# Nanobody substitutions against a PadR family transcriptional regulator

The target is a PadR family transcriptional regulator from the TACK group.

Target sequence: MIAMCGGKNCSHGGGCHGEERHICLKEVPVRGLLHLFILSLVKNGYVYGAEIYRALREKCGVEAPKALIYGLLRRMEHAGLIASSWDVEGGGPARRKYVISEEGLDYLKDSVENLRKAKGLIDILLTGNMGKQA

Starting nanobody, numbered sequentially along the chain: QVQLQESGGGLVQAGGSLRLSCAASGIILSSYFNAWYRQTPGKQRERIAIIYNSGTTRYVDSVKGRFTISRDDAKNTMYLQMNSLIPEDTAVYYCNLLSLGDVEGGNFWGRGTQVTVSS

Here is the predicted structure of the unmutated complex.
């Protein structure tokens, strides 16, 4: 469970602080990673907004409002990381289909490499043996 | 409170060089995608160079090999080095900062600086 946004709200009093665990994008220092999850999903064949939203929850354990995700998709398209077109191949209504761009592939590769370095640093921190022994 | 200050534009002869600067305050450039756009009269703004927050850089074909985008984090300033200028490079150049964070995104624009390349 990487990120969870439970039903409880920290604005409802002191019970939230120190006594319950809420794991969501705002409370974990993983801000700025959501678009990388989305980009990875698009690269791996999740090409409609509804699929991306569901996969974030079901495969990545990331819970975010639909409005945030659709806003990110638009901004990622404007940044050139993904492109969209109308898909009419199915028997239903046309849907906006996203595909990862060459820029998006390069950006994702570099970002993942940087994350691997950061994970190494996090592992050092979490193993706890960085202090001078007193 | 966010301010972008562009400089370095002007008139230059074909074959010449210019260096554009975009100094930022109220914001940390390395937290954003940093881009240069240009616009000629009657046309849409065109992104010509970008540094993603990963460090990846990309250029449109018309400027590859001639223009270089860079950033100095200590000065919180990004640059566009423009070499081998041609008259078709004449435009207003804008710096742009874009956030793809998971909270309300920021999208900030400079006021633009004119570059004119004479033949």
């Amino acid at each position: 469970m990487i990120a969870m946004c439970g039903g409880k709200n920290c604005s409802h009093g002191g019970g939230c602080h120190g006594e319950e665990r809420h794991i969501c994008l705002k409370e974990v220092p993983v801000r700025g990673l959501l678009h990388l999850f989305i980009l990875s999903l698009v690269k791996n064949g999740y090409v409609y907004g509804a699929e991306i939203y569901r996969a974030l929850r079901e495969k990545c354990g990331v819970e975010a409002p639909k409005a945030l995700i659709y806003g990110l998709l638009r901004r990622m398209e404007h940044a050139g990381l993904i492109a969209s077109s109308w898909d009419v191949e199915g028997g239903g209504p046309a849907r906006r289909k996203y595909v990862i761009s060459e820029e998006g592939l390069d950006y994702l590769k570099d970002s993942v490499e940087n994350l691997r370095k950061a994970k190494g640093l996090i592992d050092i921190l979490l193993t706890g043996n960085m202090g001078k022994q007193a | 409170q966010v301010q972008l200050q562009e400089s370095g534009g002007g008139l230059v002869q074909a074959g010449g060089s210019l260096r554009l600067s975009c100094a930022a305050s109220g914001i940390i450039l390395s937290s954003y995608f940093n881009a240069w756009y240009r616009q000629t009269p009657g046309k849409q703004r065109e992104r010509i160079a970008i540094i993603y927050n990963s460090g990846t850089t990309r250029y449109v074909d018309s400027v590859k090999g001639r223009f270089t985008i860079s950033r100095d984090d200590a000065k919180n300033t990004m640059y566009l080095q423009m070499n081998s200028l041609i008259p078709e490079d004449t435009a207003v150049y804008y710096c742009n900062l874009l956030s793809l964070g998971d909270v309300e995104g920021g999208n900030f624009w400079g006021r633009g600086t004119q570059v004119t390349v004479s033949s």

All structures and binding outcomes here are computed predictions, and none comes from an assay.

1. Taken alone, the N53R variant, altered in CDR2, is predicted to bind less tightly than the starting design. Binder N53 hydrogen-bonds to target Y107, whereas the arginine cannot be placed reliably. Losing that bond is a possible cause, but the uncertain structure leaves this open. N53 stays.

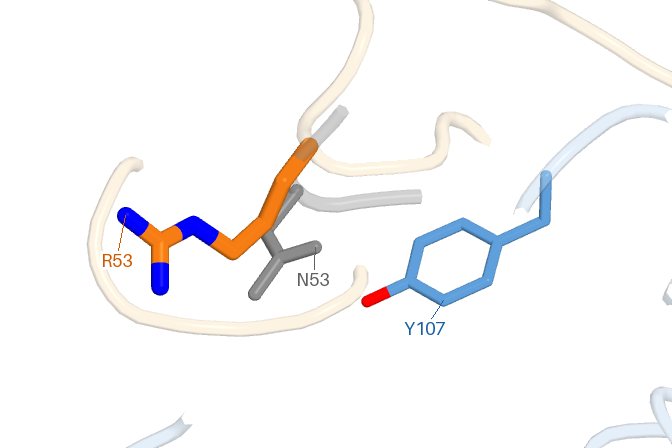
N53R laid onto the earlier design's pose near target Y107, with the old side chain gray, the new one orange and target residues blue. Only one of the repeated predictions is pictured each time, with dashes for its possible hydrogen bonds; the text follows the consensus of the predictions, so the two can differ.

2. With T56S in CDR2, the binder's predicted grip on the target is tighter than before. Serine drops a methyl group but keeps the hydrogen bond to target D110. Elsewhere, the backbone of binder S99 gains a hydrogen bond to target R75, while binder Y52 loses contact with target L81. The benefit may come from a small resettling of the interface. T56S is carried forward.

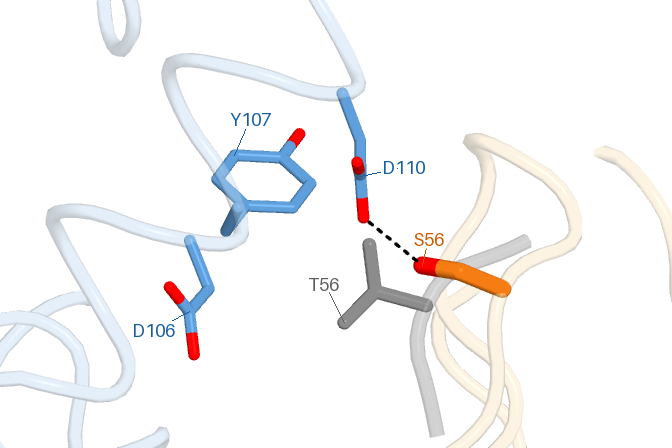
T56S beside target D106, Y107 and D110.

3. The G101T variant, altered in CDR3, shows poorer predicted binding than the best design so far. Glycine only grazes target R31, while threonine rests against target G32. Binder Y37 and Y52 gain hydrogen bonds, and binder S54 loses its backbone bond to target N114. These mixed changes give no clear explanation, and the variant is set aside.

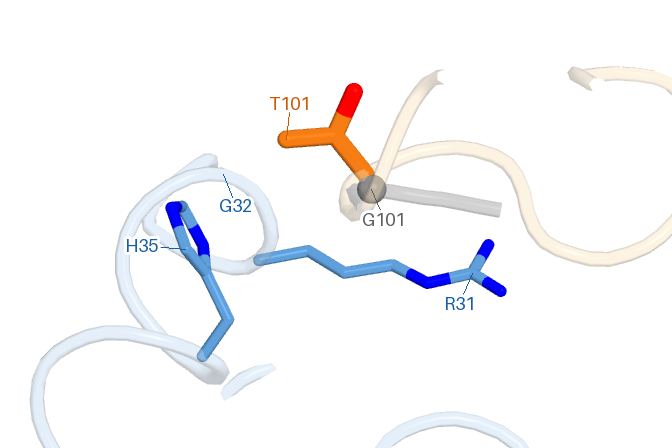
G101T with target R31, G32 and H35.

4. Swapping in S54G and S56L in CDR2, with L98T in CDR3, is expected to leave the nanobody a far weaker binder. Glycine 54 gives up contact with target D110 and a backbone hydrogen bond to target N114. Leucine 56 lies against target D106 and cannot replace serine's bond to D110. Residue 98 trades target H78 and A79 for R75. Stripping polar contacts from the helix around D110 plausibly contributes, though the three effects cannot be separated. None is kept.

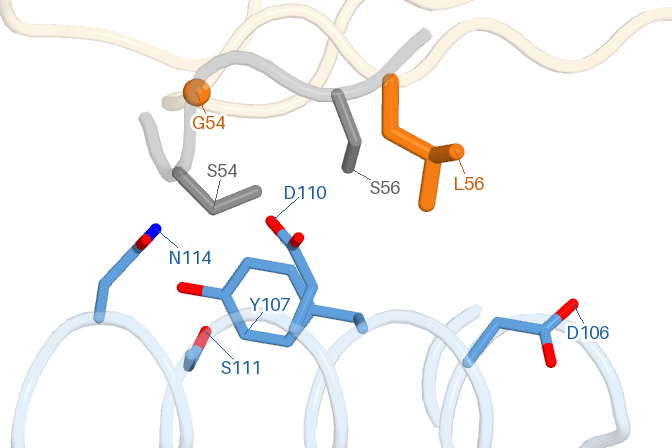
S54G and S56L alongside target D106, Y107, D110, S111 and N114.

5. L100F, in CDR3, is predicted to render the binder less potent at binding the target. Leucine nestles against target H35, R75 and M76, and phenylalanine keeps these neighbours while also reaching L72. Binder Y37 gains contact with target H78, and binder Y52 bonds to the backbone of target A79 but stops pressing against E103. The ring may be bulky enough to disturb the wider fit. L100 stays.

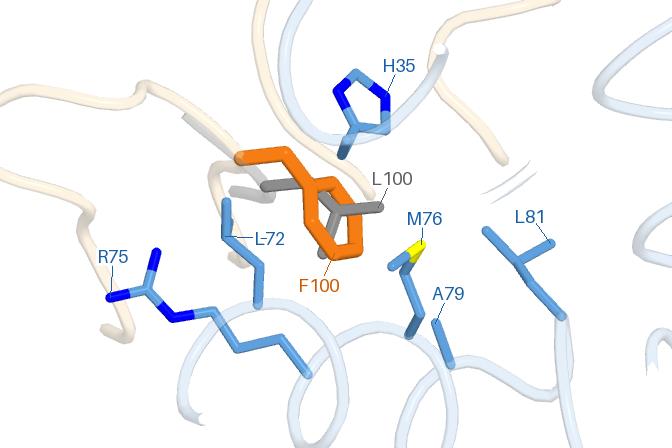
L100F among target H35, L72, R75, M76, A79 and L81.

6. Taken alone, the F33I variant, altered in CDR1, is expected to bind less tightly than the best design so far. Phenylalanine spans target A79, L81 and Y107, but isoleucine reaches only Y107. Binder R47 and Y52 also lose their polar links to target E103, and binder N53 its bond to Y107. The broad ring probably covers this hydrophobic patch and helps seat its neighbours. F33 stays.

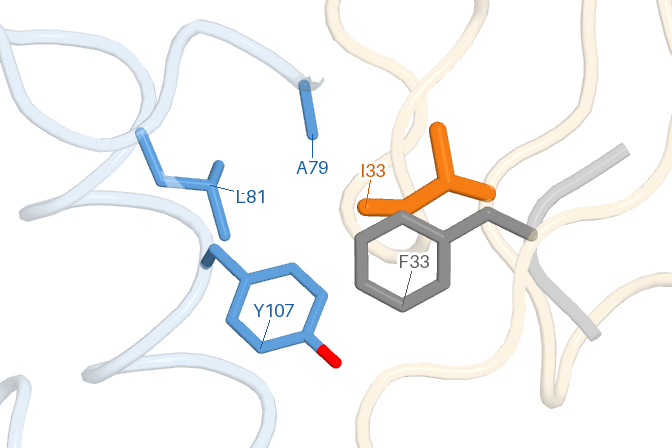
F33I with target A79, L81 and Y107.

7. With Y52E and S56A in CDR2 and N107D in CDR3, the binder's modelled grip is looser than before. Tyrosine 52 hydrogen-bonds to target E103 and lies against Y107, whereas glutamate merely brushes Y107. Alanine 56 loses the bond to target D110, and binder residue 107 remains at the fringe of target H78. The binder shifts, losing further polar contacts. A carboxylate near acidic target E103 may be unfavorable, but no single substitution can be blamed. All three are dropped.

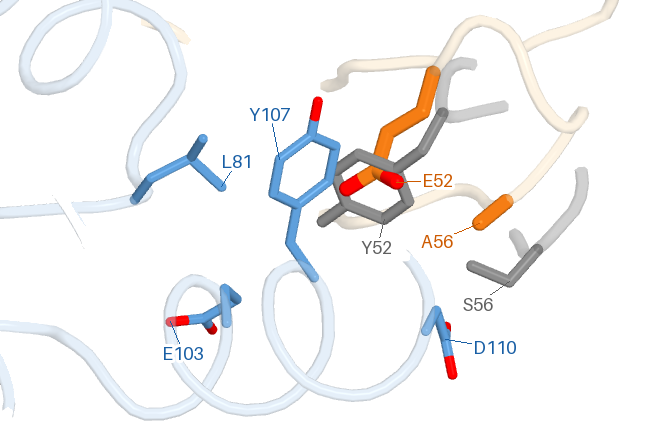
Y52E and S56A near target L81, E103, Y107 and D110.

8. The variant combining R58S in CDR2 with S99R and E104N in CDR3 shows essentially unchanged predicted binding. Serine 58 replaces arginine's salt bridges to target E103 and D106 with a hydrogen bond to E103. Residue 99 still bonds to target R75 through its backbone, and residue 104 has no lasting contact in either form. Binder R47 and Y52 exchange their links to E103 for bonds to the target backbone at H78 and A79, which may compensate. The substitutions are not carried forward.

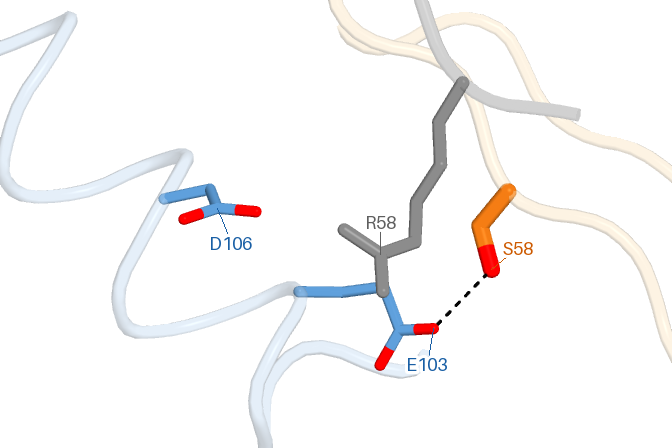
R58S beside target E103 and D106.

9. Swapping in Y52F in CDR2 is predicted to leave the nanobody a weaker binder. The ring still meets target Y107 and now touches L81, but without the hydroxyl it loses the hydrogen bond to target E103. The hydroxyl therefore seems useful, although variant 8 suggests that its partner can change. Y52 stays.

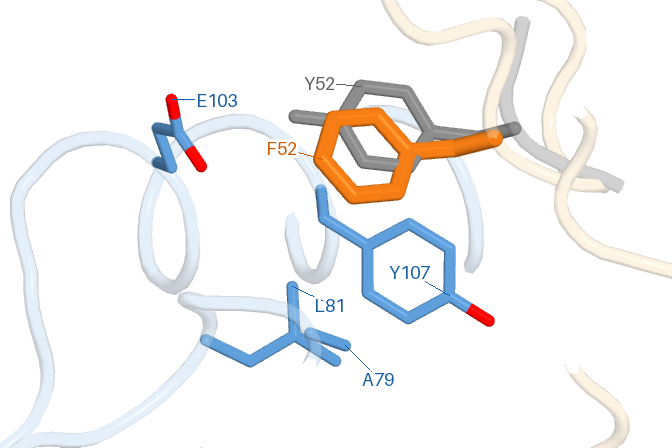
Y52F with target A79, L81, E103 and Y107.

10. S54T, in CDR2, is predicted to render the binder more potent at binding the target. Serine touches target D110 and makes a backbone hydrogen bond to N114. Threonine lacks that bond but sits against target Y107, D110 and S111. Its extra methyl group probably fills space along the helix, outweighing the loss. S54T joins T56S in the best design so far.

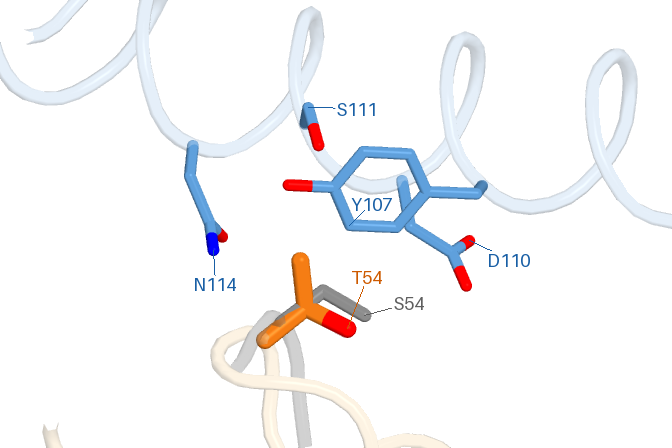
S54T alongside target Y107, D110, S111 and N114.

11. Taken alone, the V103I variant, altered in CDR3, is expected to bind about as tightly as the best design so far. Valine has no persistent target contact here, and isoleucine only skims target L68, so the added carbon apparently finds little to cover. Binder L98 also loses contact with target H78. V103 stays.

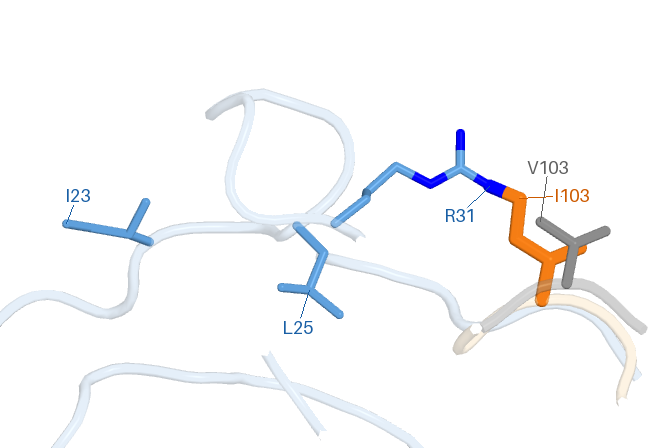
V103I with target I23, L25 and R31.

12. With N53Y in CDR2 and S99W and G105E in CDR3, the binder's computed grip is looser than before. Residue 53 loses its hydrogen bond to target Y107 and instead lies against target R31 and H35, and the binder shifts position. Tryptophan 99 keeps the backbone bond to target R75, which residue 105, previously without a stable contact, now just reaches. As with N53R, losing the asparagine may matter, though its effect is not isolated here. None is kept.

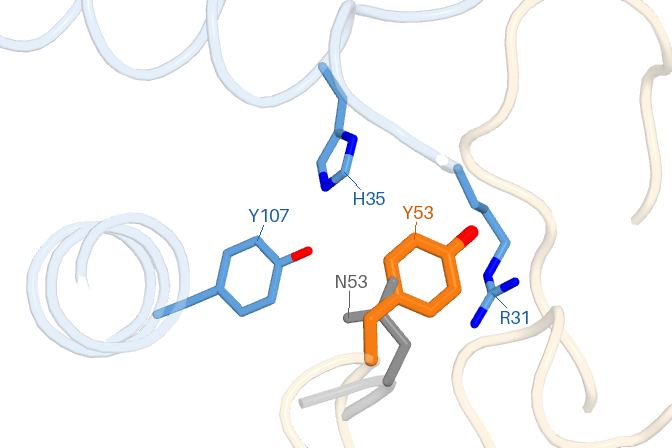
N53Y near target R31, H35 and Y107.

13. The S56N variant, altered in CDR2, shows about the same predicted binding. Asparagine preserves the hydrogen bond to target D110 and also rests against that residue, while the backbone of binder L100 gains a bond to target H35. The additions bring no clear benefit, suggesting that either small hydrogen-bond donor serves here. S56 stays.

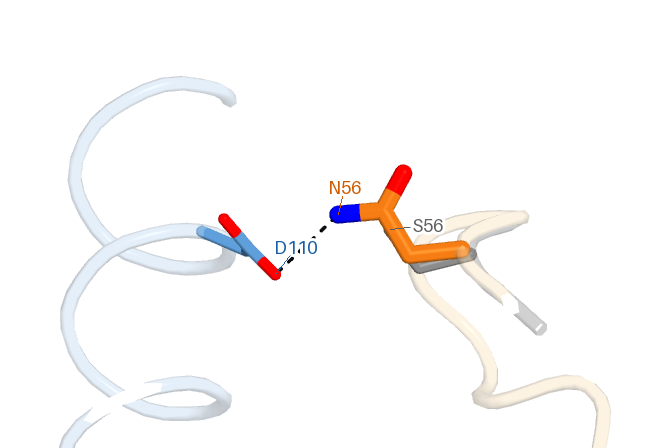
S56N beside target D110.

14. Swapping in S99D, L100I and G101T, all in CDR3, is expected to leave the nanobody a stronger binder. Aspartate 99 keeps the backbone bond to target R75 and puts a negative charge near it. Isoleucine 100 retains target H35, R75 and M76 and adds L81. Residue 101 trades a backbone bond to R75 for contact with H35. Binder V103 now settles against target G71 and L72, and binder L98 exchanges target A79 for R75. Since G101T alone is unfavorable in variant 3, the gain may come from its companions or from the loop fitting differently as a whole. All three are carried forward.

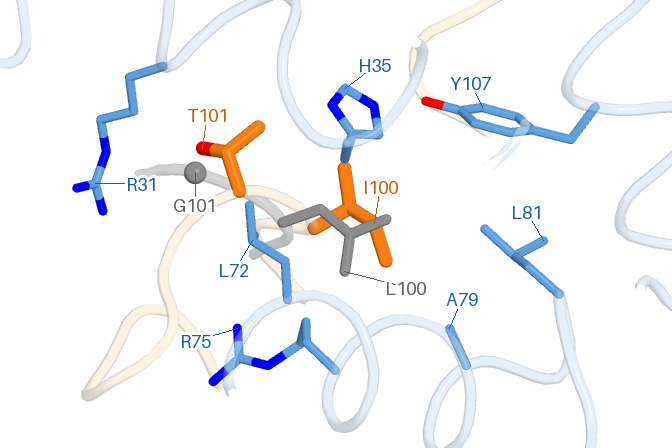
L100I and G101T among target R31, H35, L72, R75, A79, L81 and Y107.

15. T101Y, in CDR3, is predicted to render the binder less potent at binding the target. Where threonine rests on target H35, tyrosine hydrogen-bonds to that residue and to the target backbone at R31, L34 and H35, and also touches G32 and L72. However, binder I100 loses target M76 and L81, and binder V103 loses target L68. The large ring may win its contacts by lifting its neighbours off their hydrophobic sites. T101 stays.

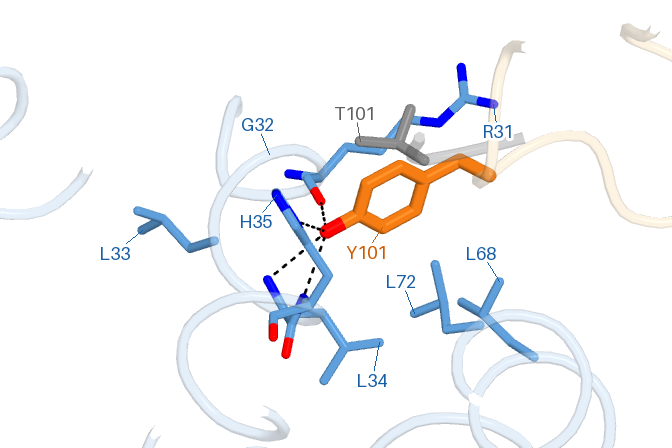
T101Y with target R31, G32, L33, L34, H35, L68 and L72.

The best design overall is variant 14, which carries S54T, T56S, S99D, L100I and G101T. It is predicted to bind far better than the starting nanobody, and its interface is modelled with confidence.

Final sequence: QVQLQESGGGLVQAGGSLRLSCAASGIILSSYFNAWYRQTPGKQRERIAIIYNTGSTRYVDSVKGRFTISRDDAKNTMYLQMNSLIPEDTAVYYCNLLDITDVEGGNFWGRGTQVTVSS

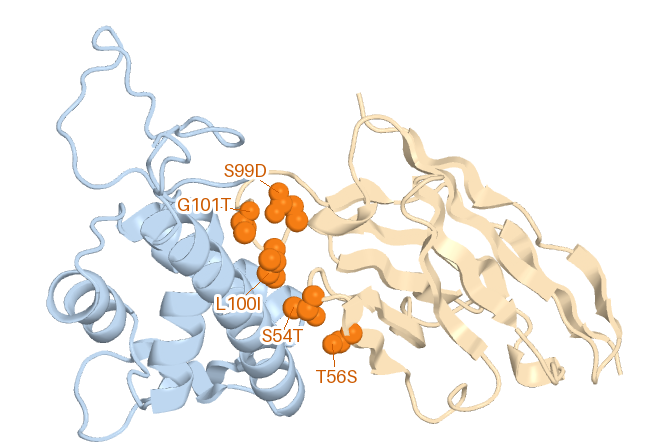
The whole final complex, with the target pale blue, the binder pale orange and side chains that differ from the start as orange spheres.

Against this target, the predictions favor an aromatic ring at binder position 33, covering target A79, L81 and Y107, beside polar groups that follow the acidic helix from target E103 to D110. Binder Y52 supplies both a ring and a hydroxyl, and binder N53 bonds to target Y107. Threonine suits position 54, and serine or asparagine at 56 bonds to target D110. The binder's framework R47 and CDR2 R58 form salt bridges to target E103 and D106, though these appear replaceable by other polar contacts.

In CDR3, the predictions favor a loop that holds target R75 through backbone hydrogen bonds from binder D99, D102 and G105. Compact side chains at binder L98, I100, T101 and V103 cover the surrounding surface, with D99, I100 and T101 supported only as a set. The predictions argue against aromatic rings at 100 or 101, large residues at 53, and losing the ring at 33 or the hydroxyl at 52. They also disfavor the combinations that remove hydrogen bonding at 56. Extra contacts from a larger side chain need to be weighed against those its neighbours lose.